Student: The target is UPF0235 protein Thena_0803, from bacteria, or possibly one domain of it: MDYKIELKVTPNAKKESIEIKDGKIYCKVSAPPEDGKANRRVIELISEFFDCKRKDVEIFSGEKSKNKILLIKSENIFKKIKGWEQ

The starting binder is a nanobody: QVQLVESGGGLAKPGGSLRLSCVATGTIIRIYLSGWYRQAPGKDRELVAEIFSDGSTKYADSVKGRFTISRDDAKNAVYLQMSDLKSEDTAVYYCNIKFFSVRNNWIRPGNYWGQGTRVTVSS

Backbone model:
């Protein structure tokens, strides 16, 4: 089962975080934007946050943009939470 | 649909203890920030305690060492253990839970406030 999440990414942040403002998800990473470094760190943070493997998280769109859609390919994170039996 | 059920408020004597509970029901994936806020009559709502997804906590100076926030992710619950209660702790206490949910395979943020539970500390 594939799930999508939309993020606004801030590279070169002094403190890493996942925050929600006005219905949007903001992801701050300490890594620089060059050479895919920020993208790799975003994938690491998101996979850790949702308790899934890094290989199961990828950028669906916006690879070169601060506005990204990630694809999360993990059925297990949703089977642990009772409200997901549907 | 998400619902919050707060409990554990009531009347206490100075030096006493109460435990507040806030249980979220419905579809949620992960609570990333949850906390307790309070509002005394005629005053602004203020932070009491927050707990982040990584387990780190933040407390108002006025409750530090007396109150402990905790959570149980399996039950989607957030707790506030209040000890050594003082009259200045009298307020309506509000639970706030920020979480992610899914609709049509999109992961979406959610933010929910409880209706409040009254705590009264008096001799």
């Amino acid at each position: 089962m594939d799930y999508k999440i939309e993020l606004k990414v801030t590279p070169n942040a002094k403190k890493e975080s996942i925050e929600i403002k006005d219905g949007k998800i903001y992801c701050k990473v300490s890594a620089p934007p060059e050479d895919g470094k920020a993208n790799r760190r975003v994938i690491e943070l998101i996979s850790e946050f949702f308790d899934c493997k890094r290989k199961d998280v990828e950028i669906f769109s916006g690879e070169k943009s601060k506005n990204k859609i990630l694809l999360i390919k993990s059925e297990n994170i949703f089977k642990k939470i009772k409200g997901w039996e549907q | 649909q998400v619902q919050l059920v707060e409990s554990g408020g009531g009347l206490a004597k100075p030096g006493g203890s109460l435990r507040l509970s806030c249980v979220a029901t419905g579809t949620i994936i992960r609570i990333y920030l949850s906390g307790w806020y309070r509002q005394a009559p005629g005053k602004d709502r203020e932070l009491v305690a927050e707990i982040f997804s990584d387990g780190s906590t933040k407390y108002a100076d006025s409750v530090k060492g007396r109150f402990t926030i905790s959570r149980d992710d399996a039950k989607n619950a957030v707790y506030l253990q209040m000890s050594d209660l003082k009259s200045e702790d009298t307020a309506v206490y509000y639970c706030n839970i920020k979480f992610f949910s899914v609709r049509n395979n999109w992961i979406r943020p959610g933010n929910y406030w409880g209706q409040g539970t009254r705590v009264t500390v008096s001799s």

How does it sit on the target?

Tutor: All structures and binding outcomes here are computed predictions, not measurements. Numbering runs sequentially along each chain, without an antibody scheme. In the binder's CDR3, F100, V102, I107 and P109 cover a hydrophobic surface of target Y3, I5, I20, I25, F49, F50 and F78. Binder N105 and I107 pair their backbones with target strand residue K4, and W106 lies against target K4 and I69. In CDR1, I29 meets target F78 and I81, R30 hydrogen-bonds to the backbone of target F49, and Y32 rests on target I20 and F49.

Student: Is the binder swap R30->K harmful or helpful to the complex?

Tutor: Helpful, by prediction. Lysine keeps the positive charge and the hydrogen bond to target F49, and also reaches target F50, while binder I29 picks up target I77. The slimmer side chain may let CDR1 settle closer. This becomes the current lead.

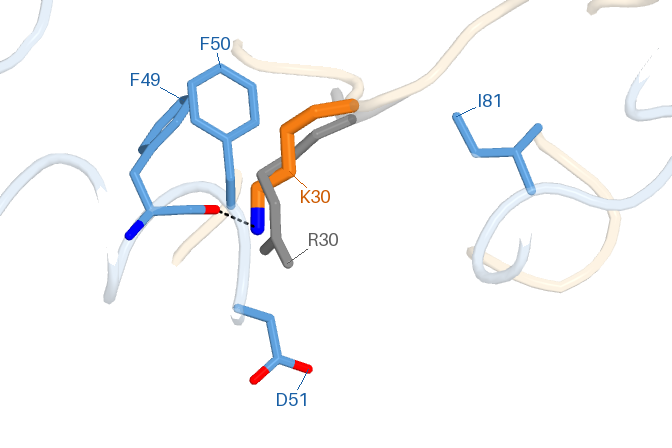
R30->K, with the old side chain gray, the new one orange, and target F49, F50, D51 and I81 blue. Dashes in these pictures mark polar contacts in a single prediction; only those that persist from model to model count as bonds in the text.

Student: How do I29->V, K98->G and N105->D look for binding?

Tutor: Poor; predicted binding deteriorates, so the lead stays. Position 29 trades target F78 for I81, and 105 keeps its backbone bond. Position 98 has no lasting contact either way, though glycine might loosen the base of CDR3. This step cannot separate the three.

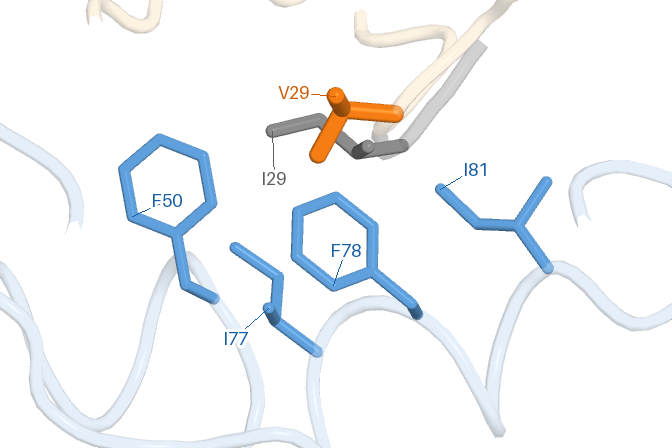
I29->V beside target F50, I77, F78 and I81.

Student: Tell me whether the variant with Y32->W, F99->H, I107->R and P109->V gains or loses affinity.

Tutor: It loses a great deal of predicted affinity, and no reliable pose emerges. In the lead, I107 sits against target Y3, I5 and F50, and P109 against target I20, G23 and I25. Burying a charge and losing proline's stiffness are plausible costs, but any of the four swaps could contribute.

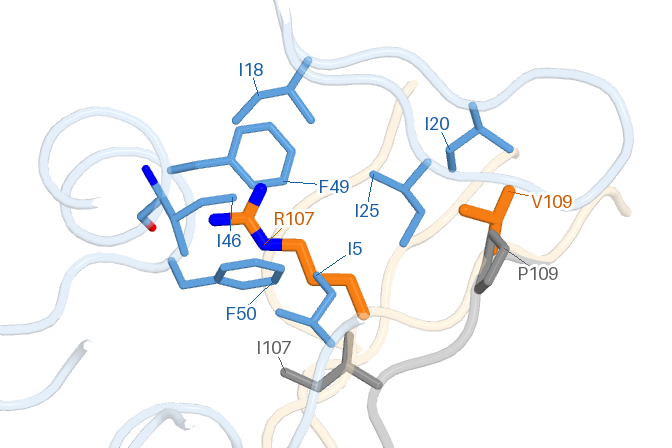
I107->R and P109->V laid onto the earlier pose, near target I5, I20, I25 and F50.

Student: Do I29->V, V102->P and N105->D harm or help the complex?

Tutor: They harm it badly in the prediction, leaving the binder's placement uncertain. V102 normally touches target Y3 and F78. The other two swaps also appear in the milder loss earlier, so suspicion falls on proline, which removes a backbone NH and could bend the loop.

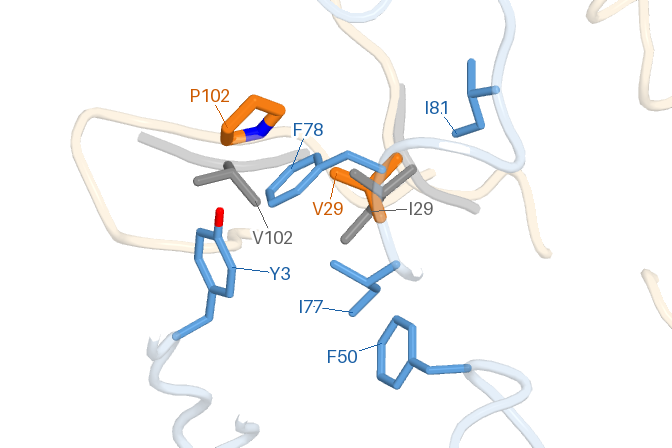
I29->V and V102->P laid onto the earlier pose, near target Y3, F50 and F78.

Student: How does binding look with I29->V, K30->I, Y32->L and F100->M?

Tutor: Unremarkable; it is predicted to be about the same, and the lead stays. Position 29 loses steady contact, and 30 loses its hydrogen bond. Still, I30 and L32 lie against target F49, and M100 keeps target I25, F49 and F50 while releasing I20. Hydrophobic coverage may be enough to compensate.

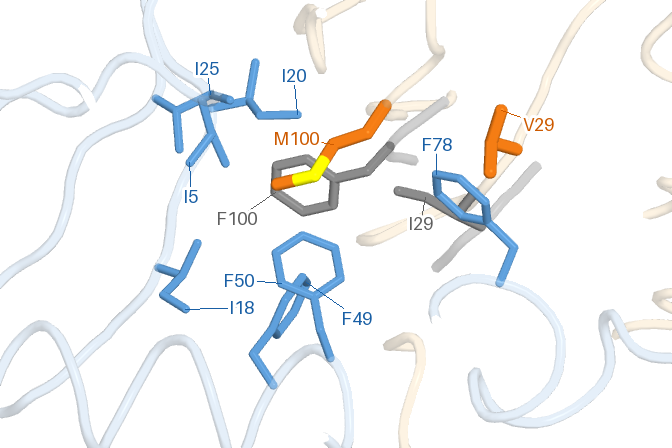
F100->M and I29->V near target I25, F49, F50 and F78.

Student: Is affinity gained or lost with I29->V, F99->A, N104->G and N105->D?

Tutor: Predicted affinity rises, and all four swaps enter the current lead. D105 adds a salt bridge with target K4 to its backbone bond. V29 keeps target F50 and I77 but leaves F78, A99 gives up a glancing contact with target I20, and G104 grazes target Y3. Glycine might ease the loop's turn, but no single swap can take the credit.

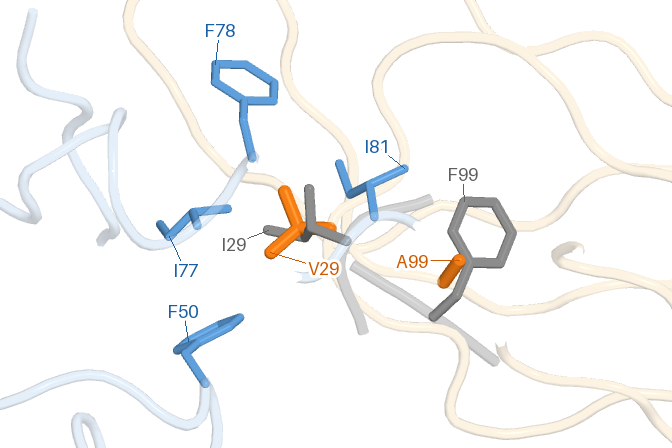
I29->V and F99->A, with target F50, I77, F78 and I81.

Student: Is Y32->F harmful or helpful?

Tutor: Harmful, as modelled. Both rings rest on target I20, so the contacts don't explain why removing the hydroxyl matters.

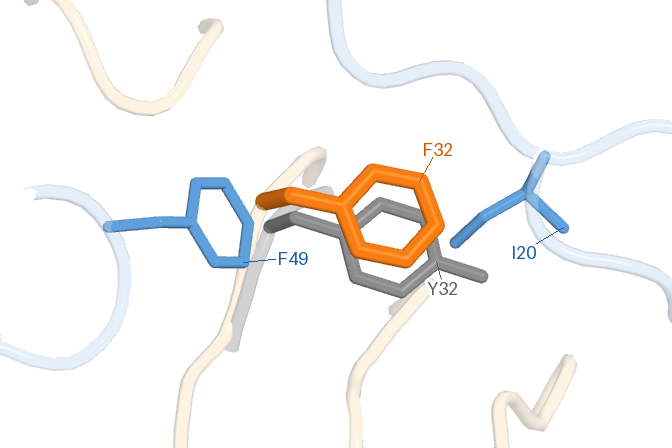
Y32->F beside target I20 and F49.

Student: How do S101->I, R103->E and G110->R look for binding?

Tutor: Promising: predicted binding improves, and this becomes the current lead. None of these positions touches the target steadily, before or after, so the contacts offer no explanation. A branched residue and one less glycine might steady CDR3, but that is conjecture.

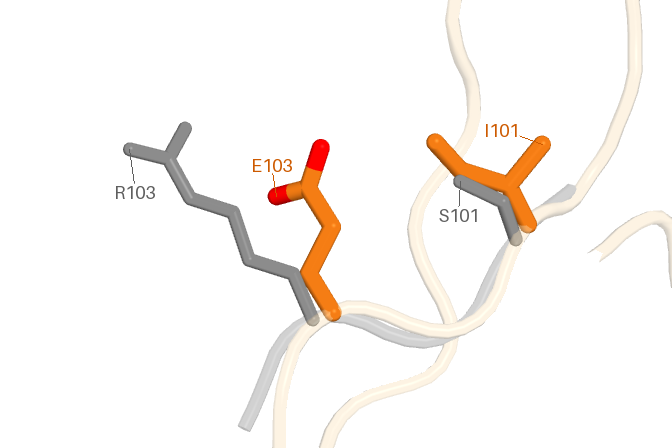
S101->I and R103->E, with no target residue near enough to draw.

Student: Tell me whether I107->E gains or loses affinity.

Tutor: Computed affinity falls sharply, with no dependable pose. In the lead, I107 nestles against target Y3, F50 and I77 while its backbone pairs with target K4. A carboxylate would have to shed water to enter that oily site, which probably upsets the pairing too.

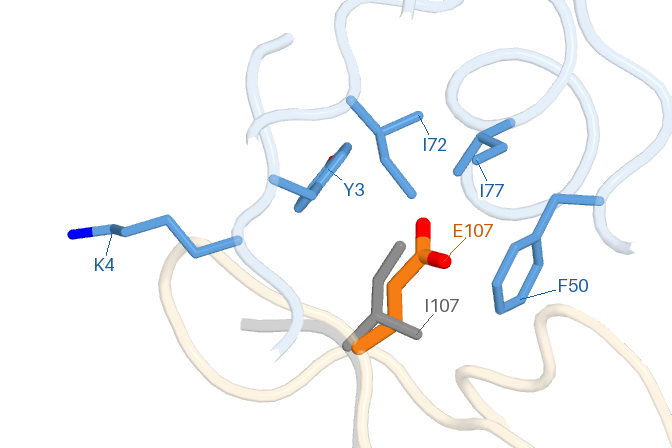
I107->E laid onto the earlier pose, near target Y3, K4, F50 and I77.

Student: Are V29->T, F100->L and I107->F harmful or helpful together?

Tutor: Very harmful in the prediction, and the binder shifts. Position 100 leaves target I5, I20, I25, F49 and F50 for I81 and W84. T29 touches only target F78, and binder K30 loses its hydrogen bond. F107 meets more target residues than isoleucine does, but its bulk may displace its neighbors. Extra contacts at one position need not improve the whole.

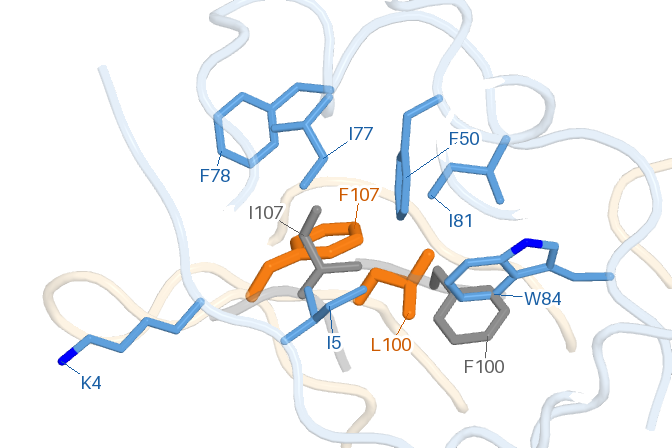
I107->F and F100->L among target I5, F50, I77, I81 and W84.

Student: What is the outlook for T27->D, Y32->W and F100->I?

Tutor: Poor; modelled binding weakens. D27 gains target F78 and W32 gains target F49, but I100 no longer reaches target I5 or I25. The shorter, branched side chain may underfill that site, though the other swaps could share the blame.

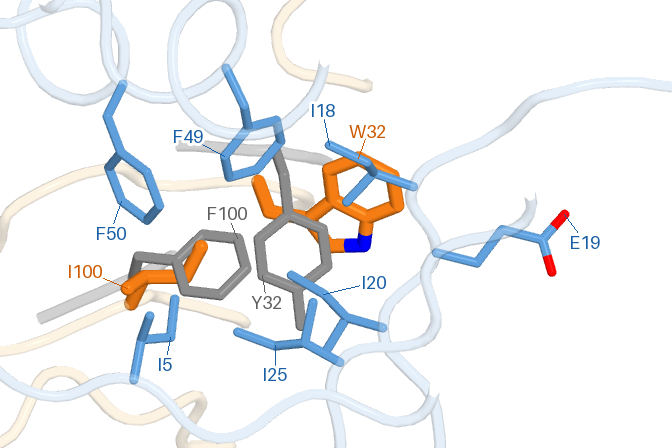
F100->I and Y32->W near target I5, I20, I25, F49 and F50.

Student: Does D105->N gain or lose affinity?

Tutor: Neither; predicted affinity is about the same, and the lead keeps D105. The salt bridge with target K4 disappears while the backbone bond remains. That suggests the charge pair adds little, and that the earlier gain involving N105->D owes more to its companions.

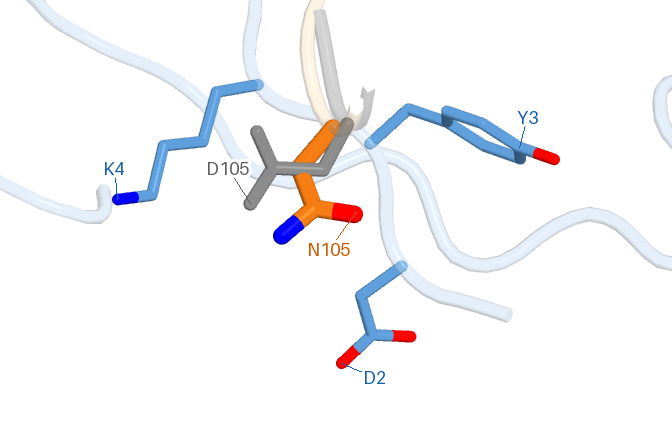
D105->N beside target D2, Y3 and K4.

Student: Is I107->Q harmful or helpful to the complex?

Tutor: Severely harmful, by prediction, and the binder takes a different pose. Glutamine keeps target Y3 and adds a hydrogen bond to the backbone of target K4, but loses target F50 and I77. Since it is uncharged, the site seems to resist polarity even without a charge.

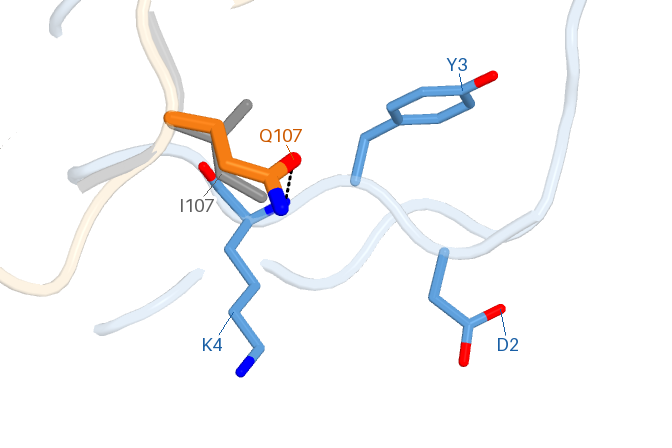
I107->Q, with the old binder laid onto the new pose, near target D2, Y3 and K4.

Student: How do I28->L, Y32->N and F100->Y look for binding?

Tutor: Very poor; predicted binding drops steeply and the pose moves. Position 28 loses a faint touch on target K80, and 32 leaves target I20 for G83 and W84. Y100 loses target I5 and F50 and meets I81. Its hydroxyl may be unwelcome in that nonpolar site, though this step doesn't isolate it.

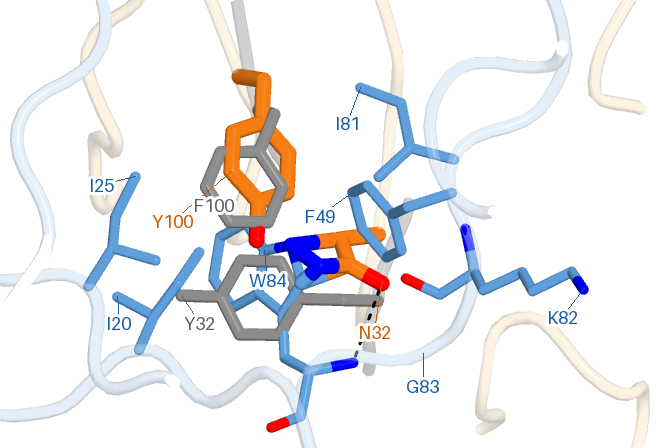
F100->Y and Y32->N near target I20, F49, I81, G83 and W84.

Student: Tell me whether G26->S gains or loses affinity.

Tutor: It loses predicted affinity. Glycine just brushes target W84, and serine brushes target I81 as well, which hardly explains the loss. CDR1 may need a backbone shape that glycine adopts more easily.

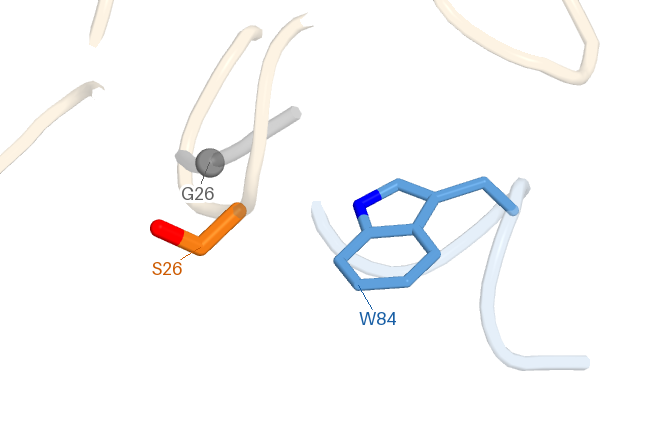
G26->S beside target W84.

Student: Do F100->L, G104->Y and W106->L harm or help?

Tutor: They do great harm to the modelled complex, and the binder slides. L100 loses target I5 and I25, L106 loses target I5 and I69, and Y104 loses the light touch on target Y3. Shrinking both aromatics around target I5 is a plausible cause, as is replacing the loop's glycine.

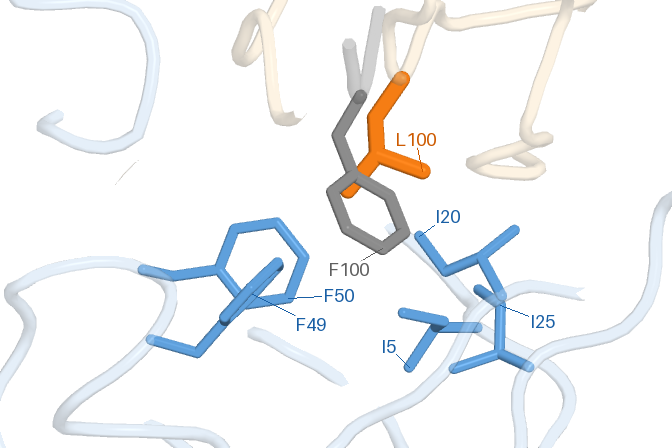
F100->L among target I5, I20, I25, F49 and F50.

Student: How does G26->R look for binding?

Tutor: Poor; binding is expected to weaken. Arginine, like glycine, only skims target W84, and binder V102 gains target F78, so the contacts don't account for it. Losses with both serine and arginine fit a backbone preference for glycine.

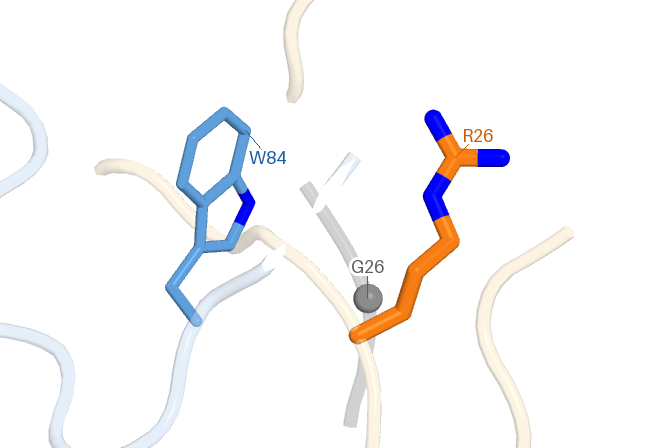
G26->R beside target W84.

Student: On the current lead, does Y32->F gain or lose affinity?

Tutor: It loses predicted affinity here too. Either ring touches target I20, so the preference for tyrosine holds in two backgrounds but remains unexplained.

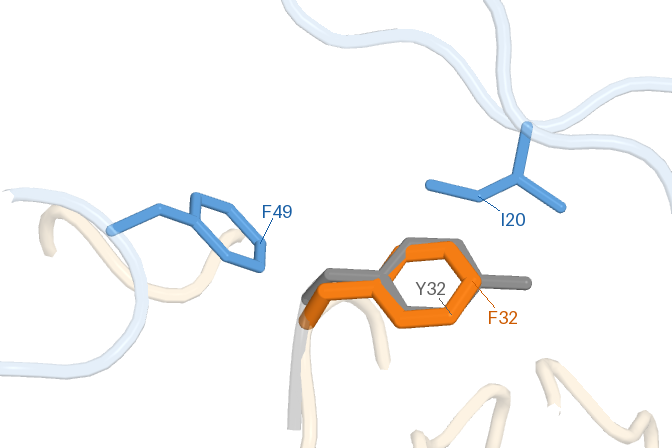
Y32->F near target I20 and F49.

Student: Which design comes out best overall?

Tutor: The current lead, carrying I29->V, R30->K, F99->A, S101->I, R103->E, N104->G, N105->D and G110->R. It is predicted to bind far better than the start, with a confidently modelled interface. Its sequence is: QVQLVESGGGLAKPGGSLRLSCVATGTIVKIYLSGWYRQAPGKDRELVAEIFSDGSTKYADSVKGRFTISRDDAKNAVYLQMSDLKSEDTAVYYCNIKAFIVEGDWIRPRNYWGQGTRVTVSS

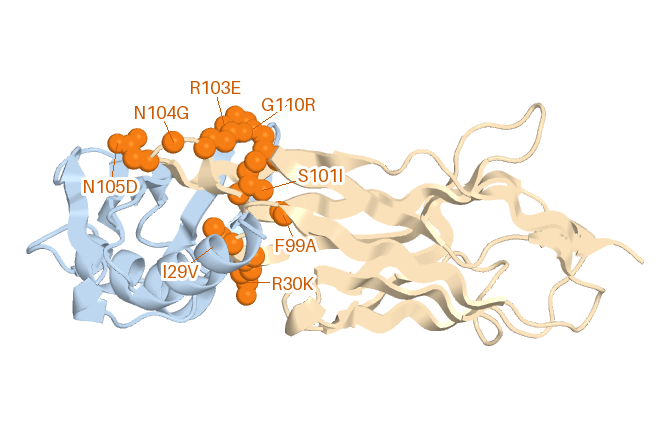
The whole final complex, with the target pale blue, the binder pale orange, and side chains that differ from the start as orange spheres.

Student: What does this target want from a binder?

Tutor: The predictions favor well-fitted hydrophobic side chains beside a paired backbone. Binder F100 spans target I5, I20, I25, F49 and F50, while I107 covers target Y3, F50 and I77. Binder V102, W106 and P109 extend that surface, and positions 105 and 107 hydrogen-bond to the backbone of target K4, with aspartate or asparagine serving at 105. In CDR1, they favor glycine at 26, lysine over arginine at 30 and tyrosine over phenylalanine at 32, with valine or isoleucine at 29. CDR3 residues outside the interface matter too, since I101, E103 and R110 help as a group.

Above all, the predictions disfavor a polar or charged side chain at 107. Methionine appears tolerable at 100, whereas leucine, isoleucine and tyrosine there all accompany losses, as do proline at 102, leucine at 106 and phenylalanine at 107. Those lessons come from combined swaps, so they are less certain.